A minibinder against an anti-sigma factor antagonist

The target is an anti-sigma factor antagonist from Streptosporangiaceae, possibly a single domain of the full protein.

Target sequence: MDEADWSEINTFSADTGLHGDVVVVRIAGELDMLSAPSLRSSLAEAVTIKALPRIVVDAADMTFCDSTGLAVLLRARHLALAAGGSLALSGVKGRFARLLAIAGLENRFQVYSSIDEAIDALMR

The site is mostly helical, with a hydrophobic patch (Leu70, Ala71, Leu74, Leu99, Ile102, Ala103, Leu105) among Ser67, His78 and several arginines. The binder is a 65-residue miniprotein that meets it mainly with helix 2, the adjoining loops and helix 3.

Starting binder: PSPQEKALAIGRKRLSEAEKLGFEKETLNAIRAYIIAIEENPEEKEELVELIEKAYNKAKEEMQQ

Backbone model:
């Protein structure tokens, strides 16, 4: 690994936006033990924005997800469902799609190829 | 022990066995995620234990072929 490669060490970010009644959380970078607390807090807050939470987590720019990251997403799904709402994933691809498949979760999350499709599905 | 403590014990036992048997890292990650989820969402503990058992048994069966 060259010096230039260390300067591109992935930093995690989560950006929350509102699209109508749907809350969209766009994540980027590596979702792991170091970044999980930040996302956990953002998603807990996202679930409270509307009385009936409809959450999209967009993973298109997520480059890594381990067990702590997956547990954060499962917790967010639990919170949304407990409040009578829903949570969908968009941009699921590559290693994350494989993780969901191995975990047996590809049918437990509502998964869409794009944010727009996820938003449309949750607004039905 | 409580129902949640029993569920965690099952999950942790399966994880330990999976590690000793050399399961693939993605399977270990899935089982670890389910254990964390039992701790955080005790209302789902029975479903999560079932998911652990399914992932463990599938991986073990594949390794014995």
């Amino acid at each position: 690994m060259d010096e230039a490669d260390w300067s591109e060490i992935n930093t995690f970010s989560a950006d929350t936006g509102l699209h109508g009644d749907v809350v969209v959380v766009r994540i980027a970078g590596e979702l792991d033990m170091l970044s999980a607390p930040s996302l956990r807090s953002s998603l807990a807050e996202a679930v409270t924005i509307k009385a009936l939470p409809r959450i999209v987590v967009d993973a298109a720019d997520m480059t890594f997800c381990d067990s702590t990251g997956l547990a954060v997403l499962l917790r967010a799904r639990h919170l949304a469902l407990a409040a009578g709402g829903s949570l969908a994933l968009s941009g699921v691809k590559g290693r994350f799609a494989r993780l969901l498949a191995i975990a047996g979760l590809e049918n437990r999350f509502q998964v869409y190829s794009s944010i727009d499709e996820a938003i449309d599905a949750l607004m039905r | 022990p409580s129902p949640q403590e029993k569920a965690l014990a099952i999950g942790r036992k399966r994880l330990s066995e999976a590690e000793k048997l050399g399961f693939e890292k993605e399977t270990l990650n899935a089982i670890r995620a389910y254990i964390i989820a039992i701790e955080e969402n005790p209302e789902e503990k029975e479903e999560l234990v079932e998911l652990i058992e399914k992932a463990y048994n599938k991986a073990k069966e594949e390794m014995q072929q």

All structures and outcomes here come from prediction; no affinity has been measured. Each mutant is made from, and compared with, the best design so far, the incumbent.

1. The Arg32Glu form of the binder is predicted to grip the target more tightly. Arg32, on helix 2, only grazes the target's Ser67, whereas glutamate settles against it, and binder Glu26 gains a salt bridge to target Arg95. Shedding a positive charge plausibly helps at so arginine-rich a site. This mutant becomes the incumbent.

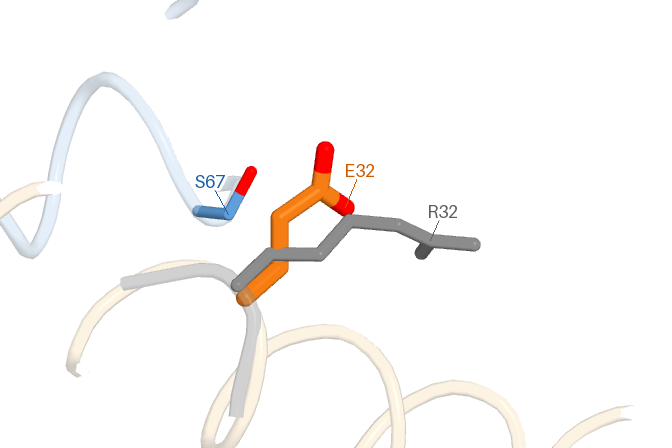
Arg32Glu beside target Ser67, with the old side chain gray, the new one orange and target residues blue, as in all the close-ups. Dashes in these pictures mark polar contacts in a single prediction; the text follows the consensus of the predictions, so the two can differ.

2. With Ala37Leu, the modelled interaction is disfavoured. The helix 2 alanine hardly reaches target Leu74; leucine contacts both Leu74 and Ala71, and binder Ala33 also meets Ala71. But binder Tyr34 loses Leu74, Glu40 loses its backbone hydrogen bond to target Arg75, and Asn41 comes off target His78. The extra bulk seems to displace its neighbours, and Ala37 stays.

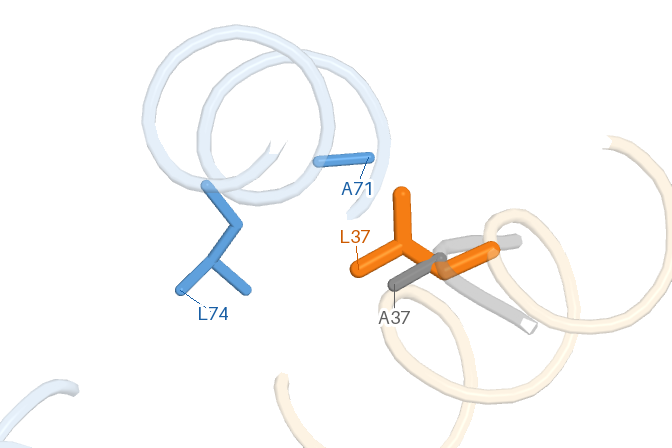
Ala37Leu with target Ala71 and Leu74.

3. The computed consequence of Lys58Ser is weakened binding. Lys58, on helix 3, just brushes target Ala101, and serine makes no lasting contact. Binder Glu26 even gains a salt bridge to target Arg98, so the contacts do not explain the loss. Lysine is retained.

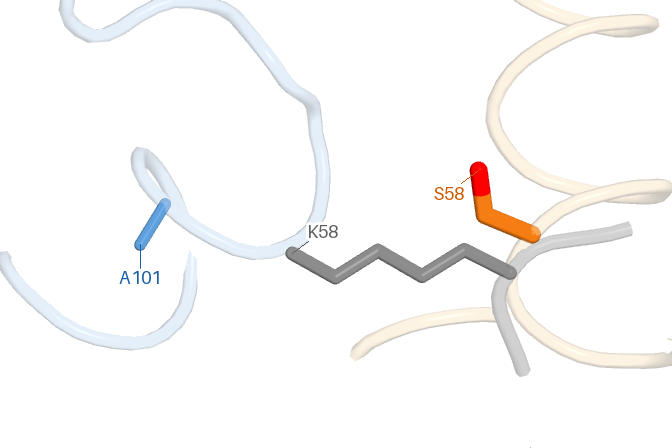
Lys58Ser near target Ala101.

4. If Glu40Arg is made, the binder is expected to bind far worse. Binder Glu40, at the end of helix 2, forms a salt bridge with the target's Arg40 and a backbone hydrogen bond with its Arg75. The mutant cannot be placed reliably on the target, presumably because a positive charge now faces those arginines. The incumbent stands.

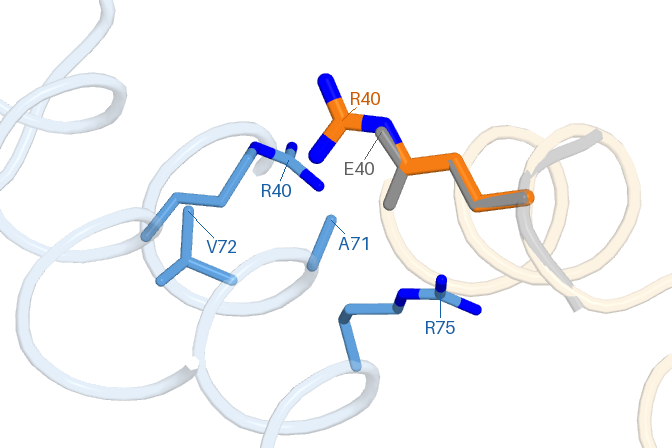
Glu40Arg laid onto the earlier design's pose, with target Arg40, Ala71, Val72 and Arg75.

5. Tyr34Phe is expected to raise affinity for the target substantially. Tyr34, in the middle of helix 2, lies against target Leu74, Ala103 and Leu105 and hydrogen-bonds to the Ala103 backbone. Phenylalanine keeps the nonpolar contacts but gives up that bond, and binder Glu43 loses one to target His78. My reading is that burying a hydroxyl in this greasy patch costs more than its hydrogen bond repays. The change is carried forward.

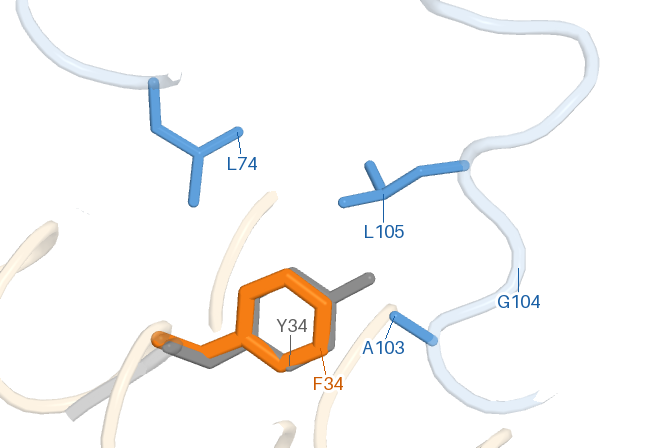
Tyr34Phe among target Leu74, Ala103, Gly104 and Leu105.

6. For Ala30Leu, predicted affinity worsens sharply. Ala30, a turn earlier on helix 2, rests directly on target Ala103, and with leucine there the model finds no convincing complex. Two alanines in contact suggest a close approach with no room for a branched side chain. Ala30 remains.

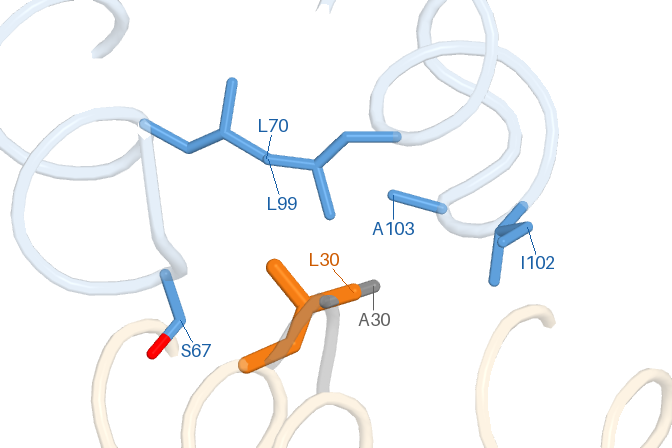
Ala30Leu with target Ser67, Leu70, Leu99, Ile102 and Ala103.

7. The Ala55Leu form is modelled as gripping much less tightly. Leucine turns this helix 3 position's glancing contact with target Ile102 into real packing. Elsewhere, however, binder Asn29 loses target Asp66, and Asn41 loses its hydrogen bond to target Arg75. The larger side chain may shift how the whole binder sits, and it is dropped.

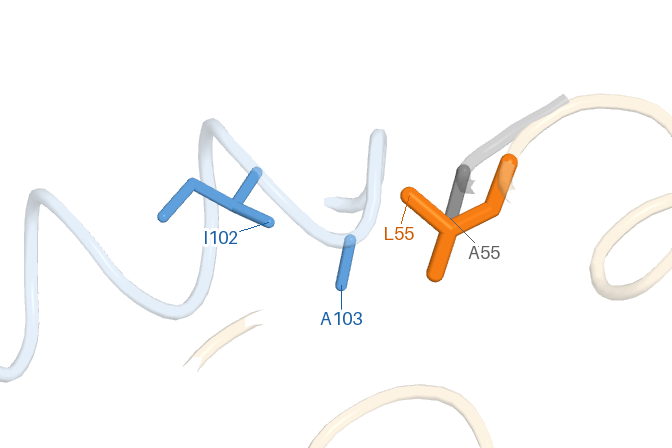
Ala55Leu beside target Ile102 and Ala103.

8. Under Glu40Gln, the predicted interaction is disfavoured. Glutamine keeps the backbone hydrogen bond to target Arg75 but cannot form the salt bridge to target Arg40. Since the two side chains are nearly the same shape, this points to the negative charge itself. Glutamate stays.

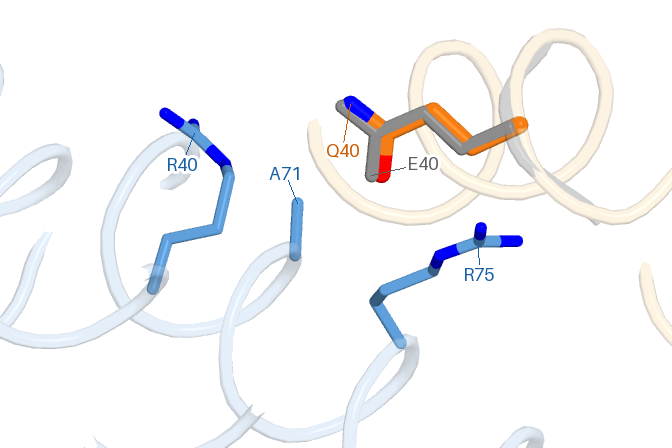
Glu40Gln with target Arg40, Ala71 and Arg75.

9. The expected consequence of Glu47Ile is greatly weakened binding. Glu47, on helix 3, lies along target Arg108 and pairs with its charge. With isoleucine, no dependable binding mode emerges. A branched hydrocarbon is probably a poor partner for that arginine, and the incumbent is unchanged.

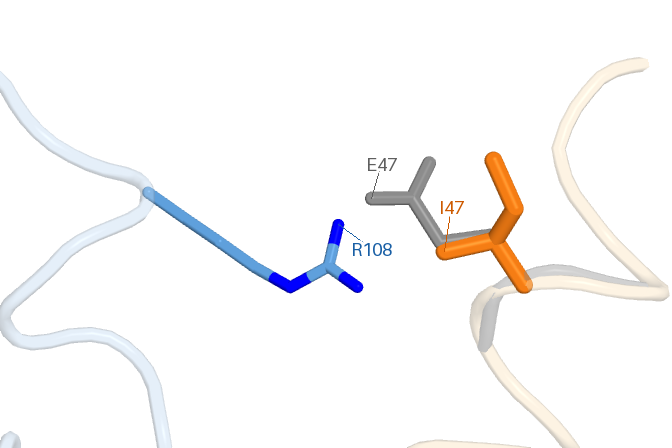
Ala-free view aside, Glu47Ile is laid onto the earlier design's pose beside target Arg108.

10. If Ala33Leu is made, the model has the binder binding far worse. Ala33 sits on the contact face of helix 2, against target Ser67 and Leu70, and the leucine mutant's position on the target is uncertain. As at position 30, there appears to be room for little more than a methyl group. Alanine is kept.

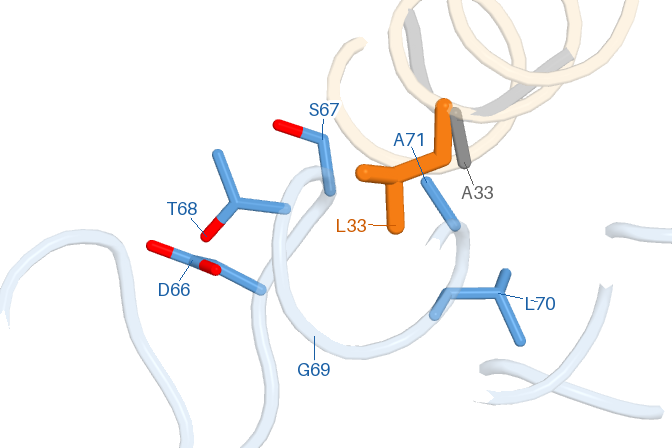
Ala33Leu laid onto the earlier design's pose, with the target stretch from Asp66 to Ala71.

11. Ala55Tyr is expected to lower affinity severely. Where alanine lightly touches target Ile102, tyrosine leaves the binder without a credible docked position. Both an aliphatic and an aromatic replacement fare badly here, which suggests that size is the trouble. Ala55 stays.

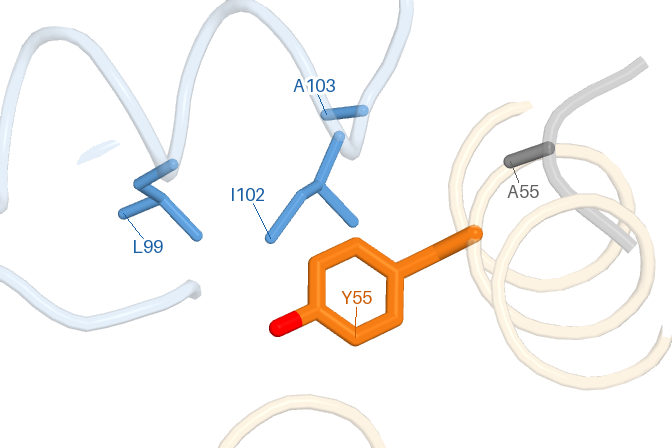
Ala55Tyr with target Leu99, Ile102 and Ala103.

12. With Ile36Glu, computed affinity falls steeply. Ile36, on helix 2, covers target Ala71, and the glutamate mutant has no well-defined placement. Although the site is rich in arginine, this position faces a methyl group, so an acid probably sacrifices nonpolar contact and partly buries a charge. Isoleucine remains.

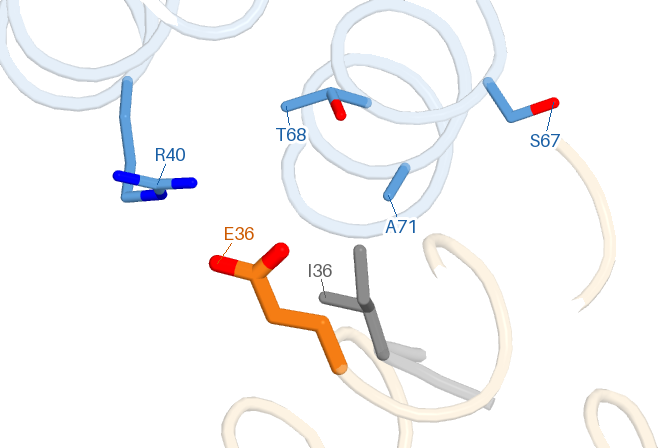
Ile36Glu with target Arg40, Ser67, Thr68 and Ala71.

13. The Glu24Tyr form is predicted to hold the target far less tightly. Glu24, in the loop before helix 2, makes a salt bridge with target Arg98, while tyrosine finds no stable partner on the target. That charge pair seems to matter despite its peripheral position, and Glu24 is retained.

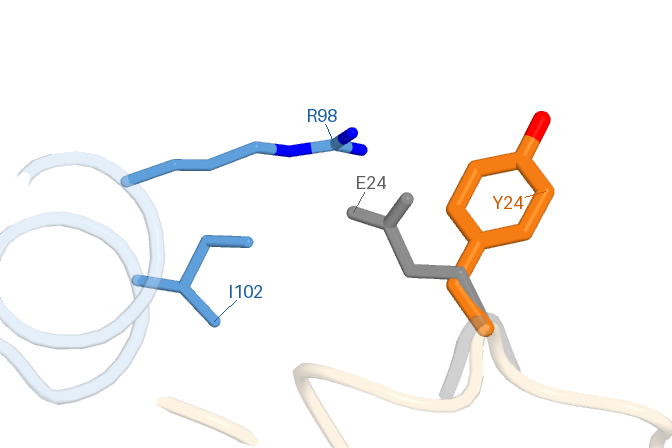
Glu24Tyr near target Arg98 and Ile102.

14. Under Glu40Asp, the modelled interaction is essentially unaffected. Aspartate keeps both the salt bridge to target Arg40 and the backbone hydrogen bond to target Arg75, and also leans against Arg75. Taken with the glutamine and arginine mutants, this suggests that the position needs an acid, of either length. With no clear gain, the incumbent keeps glutamate.

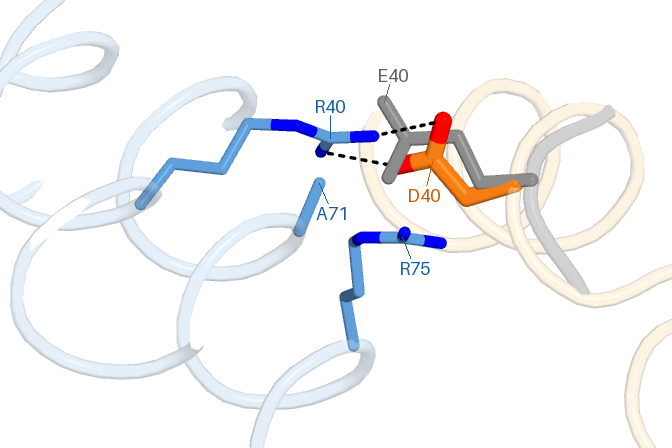
Glu40Asp with target Arg40, Ala71 and Arg75.

15. The predicted consequence of Glu32Ser is roughly preserved binding. In the incumbent, Glu32 both touches and hydrogen-bonds to target Ser67, which serine scarcely reaches. Those contacts therefore look dispensable, and the gain in the first mutant may owe more to removing arginine than to adding glutamate. Glu32 stays in place.

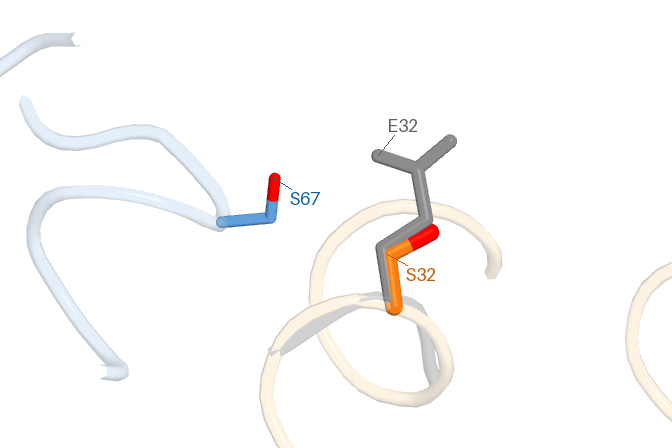
Glu32Ser beside target Ser67.

16. If Asn41Ser is made, the binder is expected to bind about equally well. Asn41, in the loop after helix 2, hydrogen-bonds to target Arg75 and lies against both Arg75 and His78. Serine keeps the bond and the His78 contact but not the packing with Arg75, while binder Glu43 regains its hydrogen bond to His78. These small differences may cancel, and the change is not adopted.

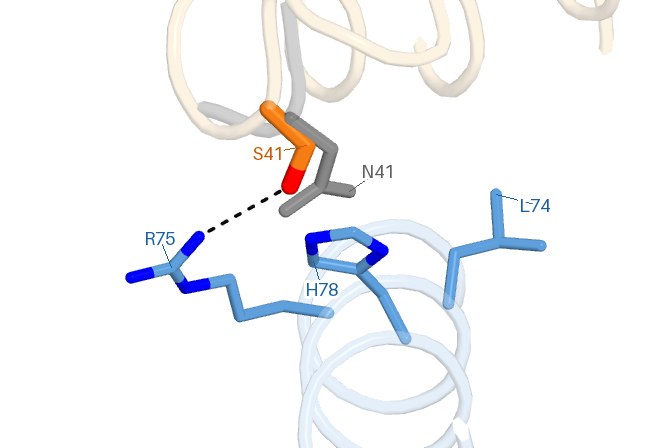
Asn41Ser with target Leu74, Arg75 and His78.

17. Asn41Gln is expected to raise affinity. Glutamine still lies against target Arg75 and His78 but loses the hydrogen bond to Arg75, and binder Glu43 again bonds to His78. The serine mutant has that Glu43 bond too without improving, so it is unlikely to be the whole explanation. The longer side chain may fit better, though the contacts do not settle this. This mutant is the new incumbent.

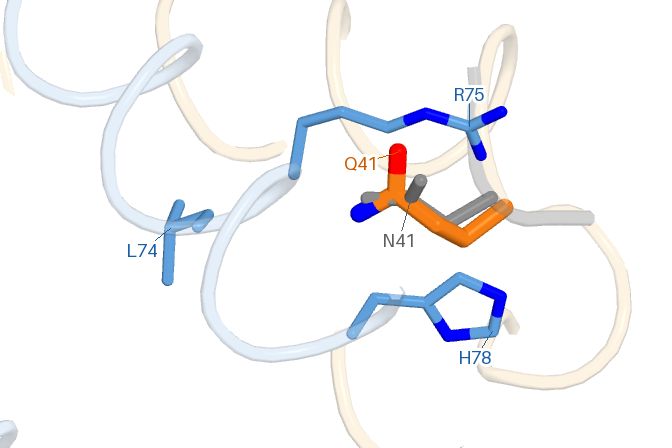
Asn41Gln with target Leu74, Arg75 and His78.

18. For Phe34Leu, predicted affinity is more or less maintained. Of the ring's target partners, leucine keeps Ala103 and loses Leu74 and Leu105. Binder Ala30 picks up target Ile102 and binder Leu51 picks up target Gly104, while Glu26 comes away from target Arg98, Leu99 and Ile102. The interface seems to resettle at little cost, suggesting that a wholly nonpolar side chain matters more here than a ring. Phenylalanine is kept.

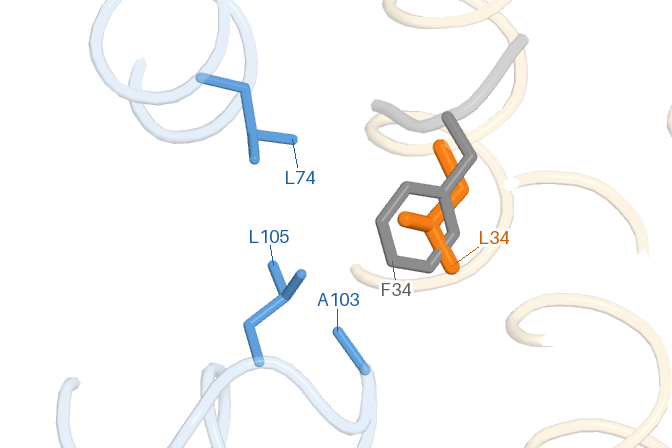
Phe34Leu with target Leu74, Ala103 and Leu105.

19. The Ala30Lys form is computed to grip far less tightly. Alanine's snug contact with target Ala103 gives way to a complex the model cannot place with confidence. Lysine probably meets the same lack of room as leucine, and also brings a charge to a nonpolar surface. The incumbent stands.

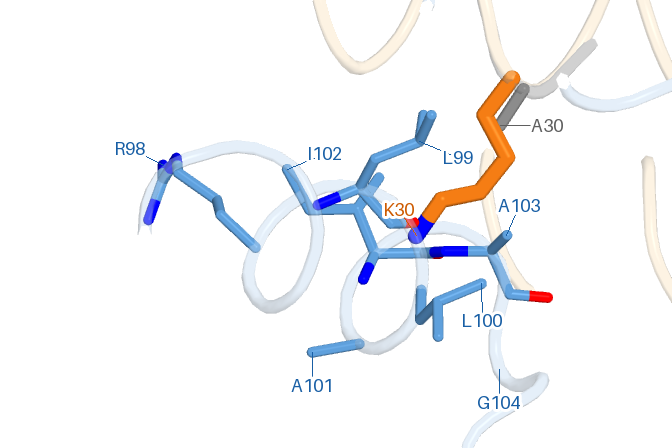
Ala30Lys laid onto the earlier design's pose, with the target stretch from Arg98 to Gly104.

The best design overall is mutant 17, which carries Arg32Glu, Tyr34Phe and Asn41Gln. It is predicted to bind far better than the starting design, and its interface is modelled with confidence.

Final binder: PSPQEKALAIGRKRLSEAEKLGFEKETLNAIEAFIIAIEEQPEEKEELVELIEKAYNKAKEEMQQ

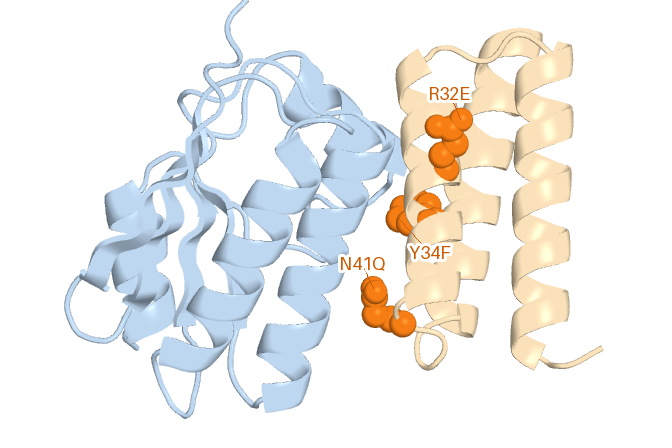
The final complex, with the target pale blue, the binder pale orange and the side chains that differ from the start as orange spheres.

The predictions favour a binder that lays helix 2 closely across the target's hydrophobic patch. Binder position 34 does best with a nonpolar side chain, phenylalanine or leucine, rather than tyrosine, and Ile36 suits target Ala71. Alanine is preferred at binder positions 30, 33, 37 and 55, where every larger residue tried lowers predicted affinity, even when it adds contacts of its own.

Around that core, the predictions favour acids facing the target's arginines: Glu24 for Arg98, glutamate or aspartate at binder position 40 for target Arg40, and Glu47 for Arg108. Glutamine is the best of the residues tried at position 41, against target Arg75 and His78. Position 32 accepts glutamate or serine, and lysine is preferred to serine at 58 for reasons that remain unclear. The changes to avoid, by these models, are added bulk at the close-fitting alanines, a charge at position 30 or 36, arginine at 32 or 40, and loss of the acids at 24, 40 and 47.